# Fitting an antibody to a DUF3168 protein

How can one antibody surface suit both charged side chains and nearly bare backbone? This site on a DUF3168 domain-containing protein from Burkholderiales combines helices bearing lysine, glutamate and serine with a loop rich in glycine and alanine. Buried charges need partners, while small residues demand a close fit.

Target sequence: MASAESVTYGALKALAGGRVYPDVAPASPVKPYIVYQSVGGTDETTFDGADTLQNSRMQVSVWSISRSEAASIIKQVRAALTAEPVQGVPIGAPVSVYEDDTKLYGSQQDFSIWYQE

Starting antibody Fv: VH: EVQLQESGPSLVKPSQTLSLTCSVTGDLDAVFPLSWIRKFPGNKLEYMGYILFDGDTNYHPSLKSRISITRDTSKNQHYLQLSSVTTEDTATYYCANGLGEYWGEGTLVTVSA VL: DIVLTQSPATLSVTPGDSVSLSCRASQSVIDDLHWYQQKSHESPRLLIKYADVLESGIPSRFSGSGSGTDFTLSINSVETEDFGMYFCQQKLVKPYTFGGGTKLEIK

Numbering runs sequentially along each chain. All structures and binding outcomes here are computed predictions, with no affinity measurements behind them.

## 1. Light-chain Tyr50→Ile

The starting design has no reliable pose, so its contacts are unknown. What happens when this CDR-L2 ring becomes a branched aliphatic group?

Prediction: The candidate scores below the start. It also lacks a reliable pose, so contacts cannot explain why.

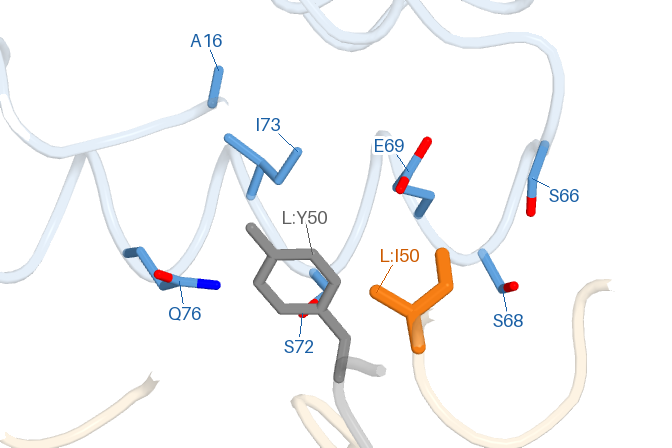
Light-chain Tyr50→Ile, with the old side chain gray, the new one orange and target residues, including Glu69 and Ile73, blue. The close-ups each come from a single predicted structure, whose polar contacts are dashed; the text goes by what most predictions agree on, which may be fewer bonds.

## 2. Heavy-chain Asp56→Trp

How does a large indole compare with this CDR-H2 carboxylate?

Prediction: Modelled binding is weaker than for the start, and the antibody's placement remains uncertain.

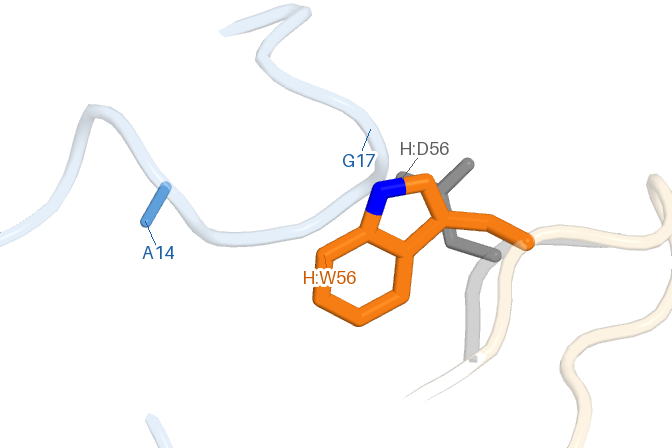
Heavy-chain Asp56→Trp with target Ala14 and Gly17, the old binder overlaid on the new pose.

## 3. Heavy-chain Leu99→Phe + light-chain Tyr96→Arg

What about an aromatic ring in CDR-H3 and a positive charge in CDR-L3?

Prediction: The pair is predicted to bind worse, with no dependable structure to interpret. The start remains the best design so far.

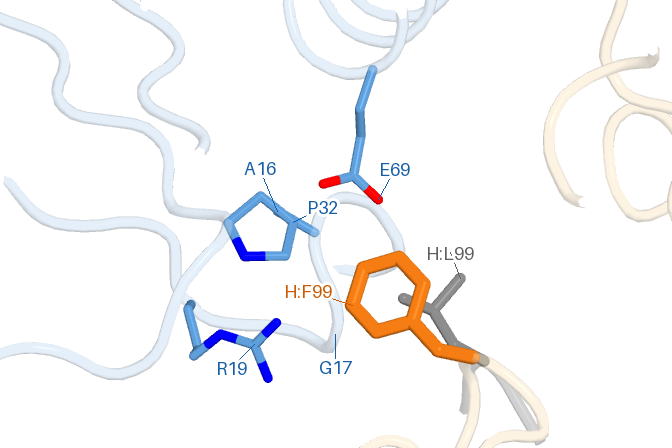
Heavy-chain Leu99→Phe with target Ala16, Gly17 and Pro32.

## 4. Heavy-chain Phe32→Pro + light-chain Val53→Thr

What follows from replacing a CDR-H1 aromatic with proline and adding a hydroxyl to CDR-L2?

Prediction: This candidate scores far above the start and becomes the best design so far. A credible pose appears, in which light-chain Thr53 hydrogen-bonds to target Ser68. Heavy-chain Pro32 makes no consistent contact but may shape its loop. Neither substitution can be credited alone.

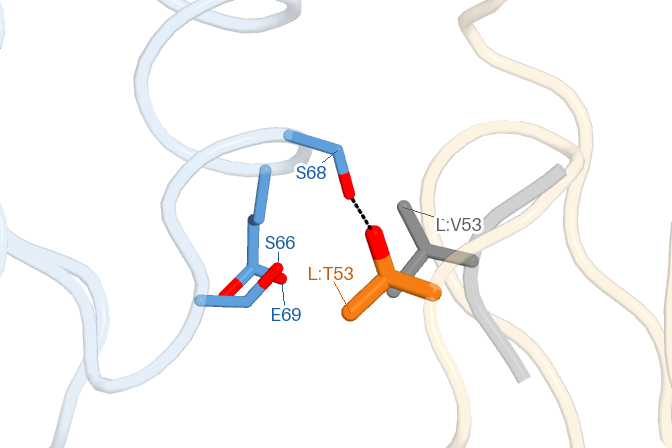
Light-chain Val53→Thr with target Ser66, Ser68 and Glu69.

## 5. Heavy-chain Asp29→Arg

This CDR-H1 aspartate rests against target Pro26. What does reversing its charge do?

Prediction: Binding is expected to be weaker than for the best design so far. The pose becomes uncertain, and either arginine's length or its charge could be responsible.

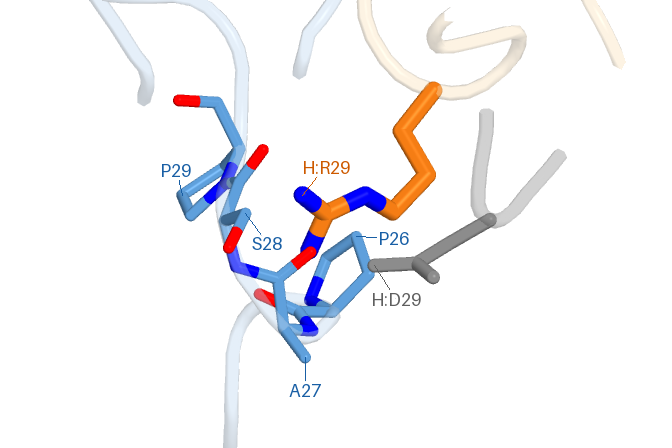
Heavy-chain Asp29→Arg overlaid on the earlier pose, with target Pro26 and Ala27.

## 6. Light-chain Tyr50→Glu

This tyrosine lies across target Glu69, Ser72, Ile73 and Gln76. How does a carboxylate fare there?

Prediction: The candidate is far less likely to bind, by the model, and has no clear placement. Glutamate probably gives up broad packing on the helix and may repel target Glu69.

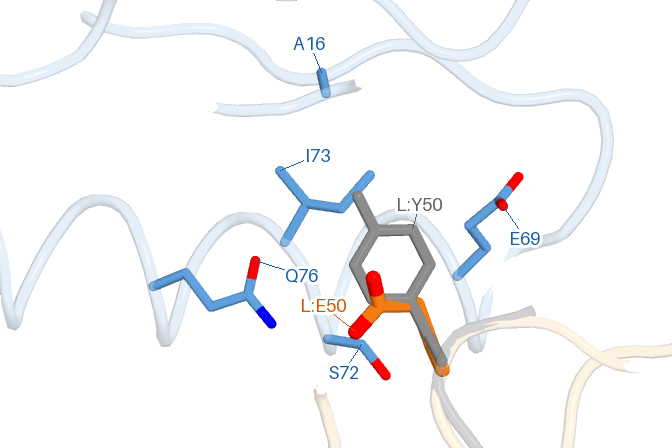
Light-chain Tyr50→Glu overlaid on the earlier pose, with target Glu69, Ser72, Ile73 and Gln76.

## 7. Heavy-chain Glu101→Trp

This CDR-H3 glutamate forms a salt bridge with target Arg19. What if tryptophan replaces it?

Prediction: It scores far below the best design so far, without a settled pose. Tryptophan can stack against arginine, but here that apparently cannot replace the charge pair.

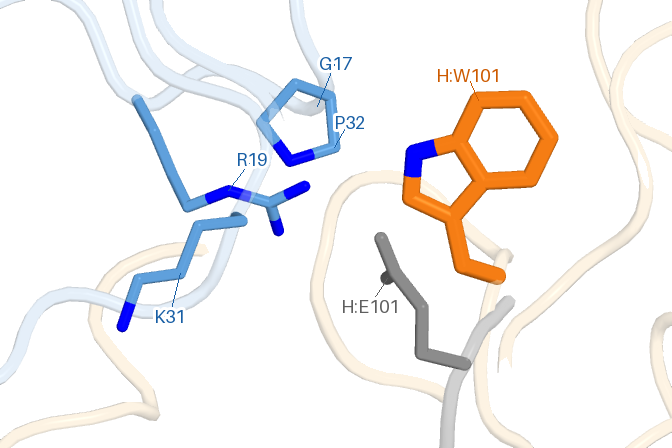
Heavy-chain Glu101→Trp overlaid on the earlier pose, with target Arg19 and Lys31.

## 8. Heavy-chain Leu52→His

This CDR-H2 leucine packs against target Lys13. How does histidine compare?

Prediction: Computed binding is far weaker, and the pose is unreliable. A polar ring may suit lysine's hydrocarbon stem less well than leucine does.

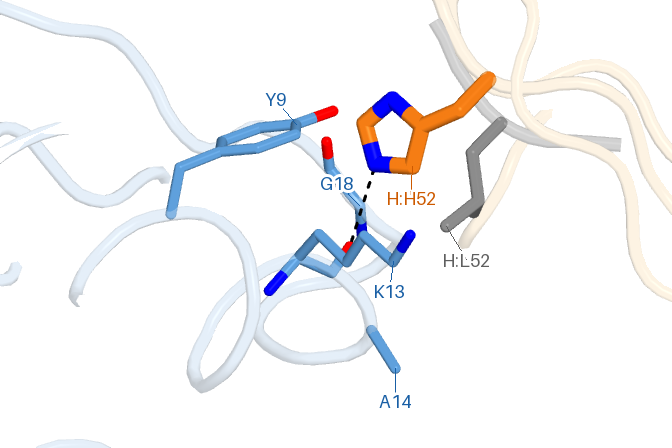
Heavy-chain Leu52→His with target Tyr9, Lys13 and Ala14.

## 9. Heavy-chain Asp56→Asn + light-chain Asp31→Tyr

Heavy-chain Asp56 pairs with target Lys13. Light-chain Asp31, in CDR-L1, pairs with target Lys75 and hydrogen-bonds to Ser72 and Gln76. What if both become neutral?

Prediction: The candidate is predicted to bind far worse and cannot be placed reliably. Removing two salt bridges is the likely cause, though each substitution's share is unknown.

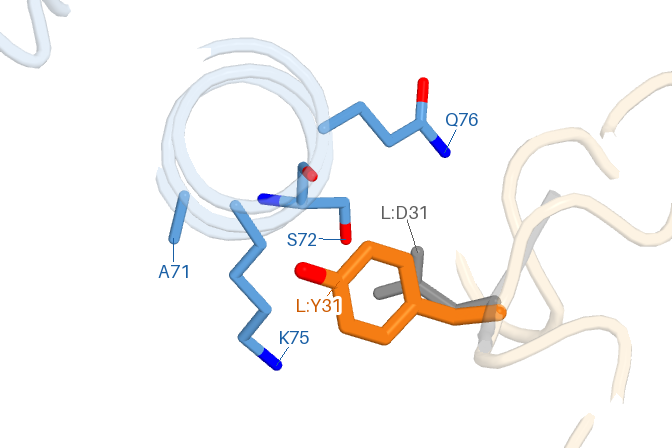
Light-chain Asp31→Tyr overlaid on the earlier pose, with target Ser72, Lys75 and Gln76.

## 10. Heavy-chain Leu99→Pro

This leucine nestles against target Ala16, Gly17 and Pro32. How does proline fare?

Prediction: The model makes binding far less likely and leaves the pose unresolved. Proline's shorter reach and constrained backbone probably spoil the fit.

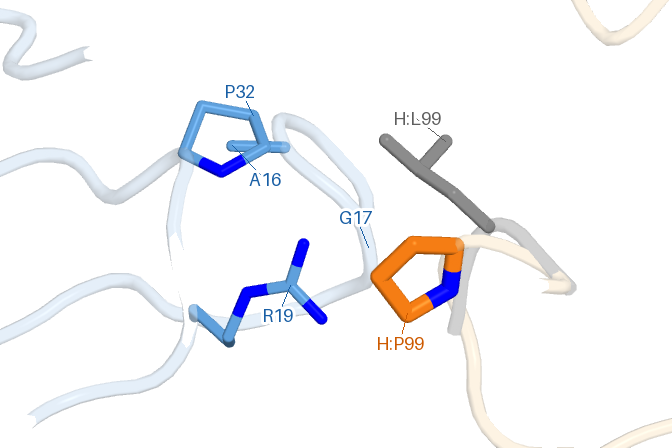
Heavy-chain Leu99→Pro overlaid on the earlier pose, with target Ala16, Gly17 and Pro32.

## 11. Heavy-chain Leu99→Phe

What does a larger hydrophobic group do against those same three target residues?

Prediction: Phenylalanine scores far below leucine, with no trustworthy pose. Taken with proline, this suggests that shape matters here as well as hydrophobicity.

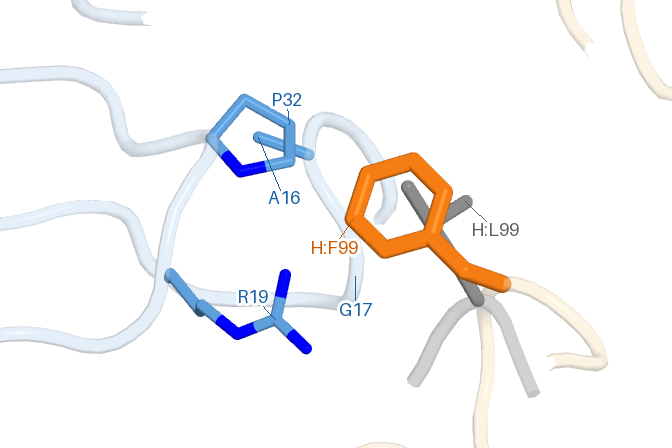
Heavy-chain Leu99→Phe with target Ala16, Gly17, Arg19 and Pro32.

## 12. Heavy-chain Leu99→Phe + light-chain Tyr96→Arg

The leucine meets target Ala16, Gly17 and Pro32, while the tyrosine only grazes target Ala14. How does candidate 3's pair fare on the best design so far?

Prediction: Modelled binding is far weaker, and the placement is doubtful. Phenylalanine alone already causes a large drop, so arginine's own effect is unclear.

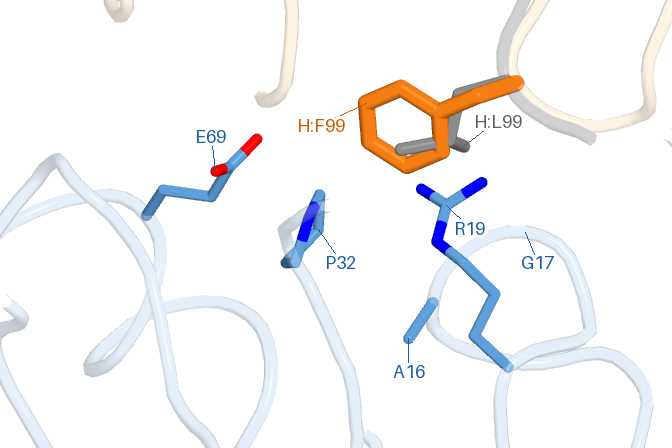
Heavy-chain Leu99→Phe with target Gly17, Pro32 and Glu69.

## 13. Light-chain Lys49→Asn

This framework lysine forms a salt bridge with target Glu69. What happens with a short, neutral amide?

Prediction: The candidate is predicted to bind far worse and has no well-defined pose. Lost charge or lost reach could explain it.

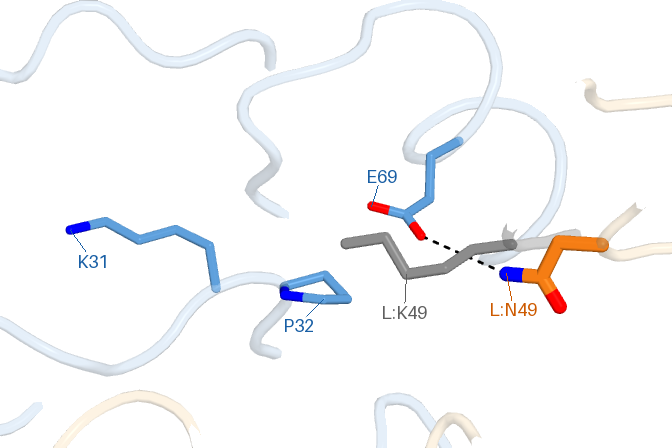
Light-chain Lys49→Asn with target Lys31, Pro32 and Glu69.

## 14. Light-chain Lys49→Gln

How does a longer amide compare with lysine opposite target Glu69?

Prediction: Glutamine also scores far below lysine and leaves the pose uncertain. Together, the two amides suggest that the positive charge matters.

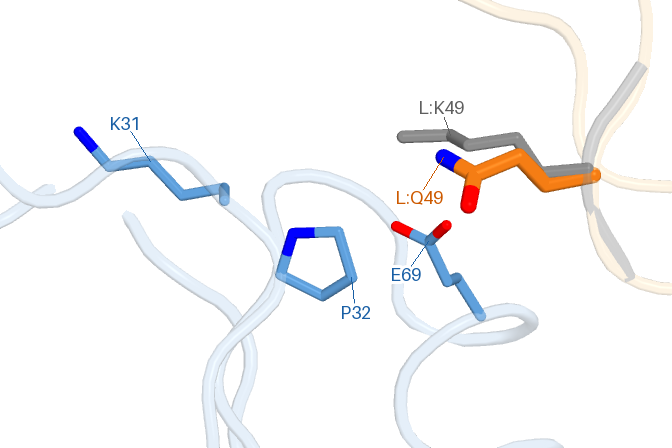
Light-chain Lys49→Gln overlaid on the earlier pose, with target Pro32 and Glu69.

## 15. Heavy-chain Asp29→Ser

What if the aspartate touching target Pro26 becomes a small, neutral serine?

Prediction: Binding is less likely, by the model. Serine finds no lasting contact, and light-chain Tyr50 loses its packing on target Gln76. Since arginine also scores lower, aspartate's size or charge may help seat this design.

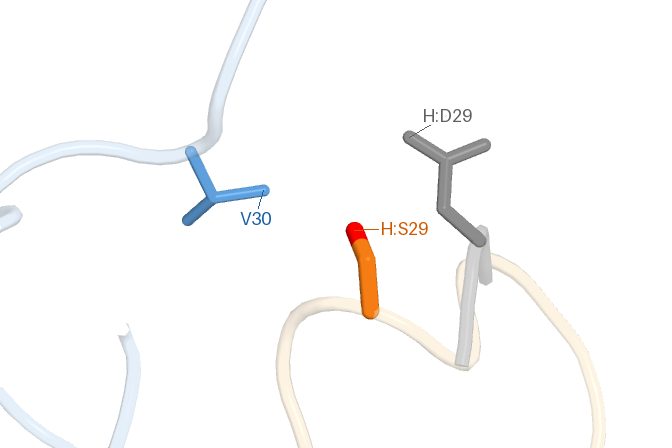
Heavy-chain Asp29→Ser with target Val30, the old binder overlaid on the new pose.

## 16. Light-chain Asp52→Arg

This CDR-L2 aspartate just brushes target Ser68. What does a long, positive side chain do?

Prediction: The candidate is predicted to bind better and becomes the best design so far. Arginine hydrogen-bonds to target Ser72, although two light-chain hydrogen bonds disappear: Asp31 to target Gln76 and Thr53 to target Ser68. Its reach may help, but the contacts do not fully explain the gain.

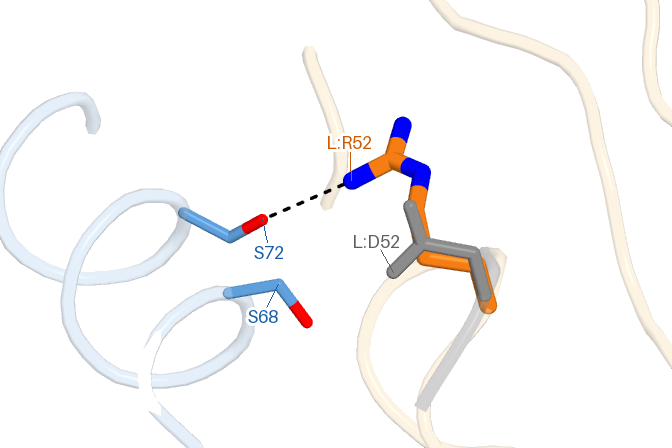
Light-chain Asp52→Arg with target Ser68 and Ser72.

## 17. Heavy-chain Pro33→Met

This CDR-H1 proline sits against target Gly18. How does flexible methionine compare?

Prediction: The candidate scores far above the best design so far and replaces it. Methionine packs against target Gly17, and heavy-chain Pro32 now meets target Gly18. Heavy-chain Ala30 gains a backbone hydrogen bond to target Arg19 and touches target Val30, while heavy-chain Asp54 loses packing on target Tyr9. The substitution probably lets CDR-H1 settle more closely onto the target's loops.

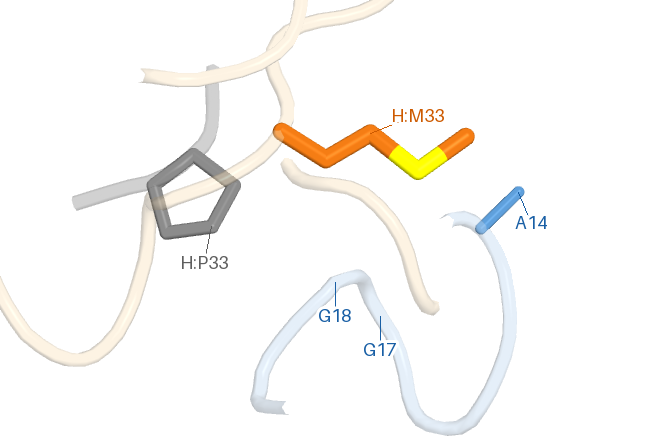
Heavy-chain Pro33→Met with target Ala14, Gly17 and Gly18.

## 18. Light-chain Ile30→Phe + light-chain Asp31→Glu

In CDR-L1, the isoleucine leans on target Lys75. The aspartate pairs with that lysine and both touches and hydrogen-bonds to target Ser72. What if both grow?

Prediction: Computed binding is weaker, so neither substitution is kept. Glutamate retains the salt bridge but loses target Ser72, and phenylalanine makes no persistent contact. Heavy-chain Ala30 and Asp54 lose their hydrogen bonds to target Arg19 and Tyr9. These losses apparently outweigh the gains, which include a salt bridge from heavy-chain Asp54 to target Lys13.

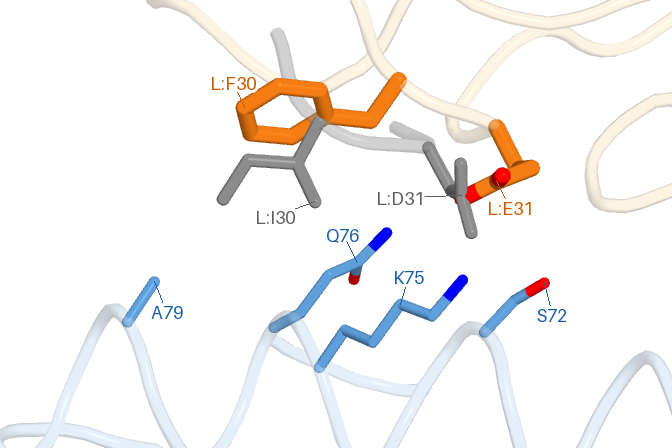
Light-chain Ile30→Phe + Asp31→Glu with target Ser72, Lys75 and Gln76.

## What this target wants from a binder

Candidate 17 is the overall best, carrying heavy-chain Phe32→Pro + Pro33→Met and light-chain Asp52→Arg + Val53→Thr. It is predicted to bind far better than the start, with a confidently modelled interface.

Final sequence: VH: EVQLQESGPSLVKPSQTLSLTCSVTGDLDAVPMLSWIRKFPGNKLEYMGYILFDGDTNYHPSLKSRISITRDTSKNQHYLQLSSVTTEDTATYYCANGLGEYWGEGTLVTVSA VL: DIVLTQSPATLSVTPGDSVSLSCRASQSVIDDLHWYQQKSHESPRLLIKYARTLESGIPSRFSGSGSGTDFTLSINSVETEDFGMYFCQQKLVKPYTFGGGTKLEIK

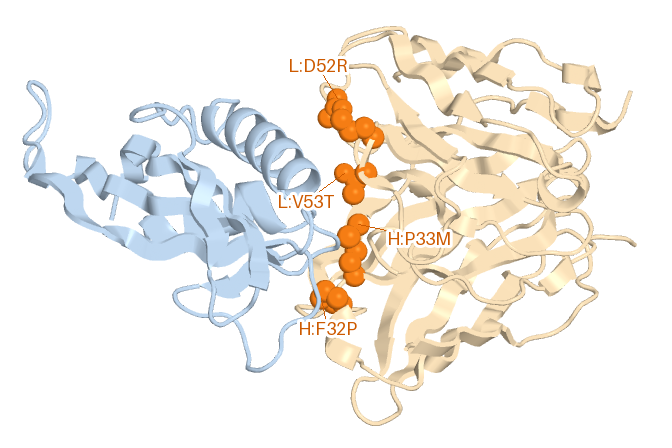
The final complex, with the target pale blue, the binder pale orange and side chains that differ from the start as orange spheres.

The predictions favor matched charges: acidic heavy-chain Asp56 and Glu101 opposite target Lys13 and Arg19, acidic light-chain Asp31 opposite target Lys75, and basic light-chain Lys49 opposite target Glu69.

Around the target's glycine-rich loop, they favor close nonpolar packing from heavy-chain Pro32, Met33 and Leu99, with the backbone of heavy-chain Ala30 bonded to target Arg19 and heavy-chain Leu52 against target Lys13. Along the target helix from Ser68 to Gln76, they favor aromatic light-chain Tyr50 and a long hydrogen-bond donor, light-chain Arg52, despite its proximity to positively charged target Lys75.

They argue against neutralizing the salt bridges, putting proline or phenylalanine at heavy-chain 99, and enlarging light-chain 30 and 31 together. Histidine at heavy-chain 52, arginine or serine at heavy-chain 29, and isoleucine or glutamate at light-chain 50 are also disfavored in the designs where they are tried.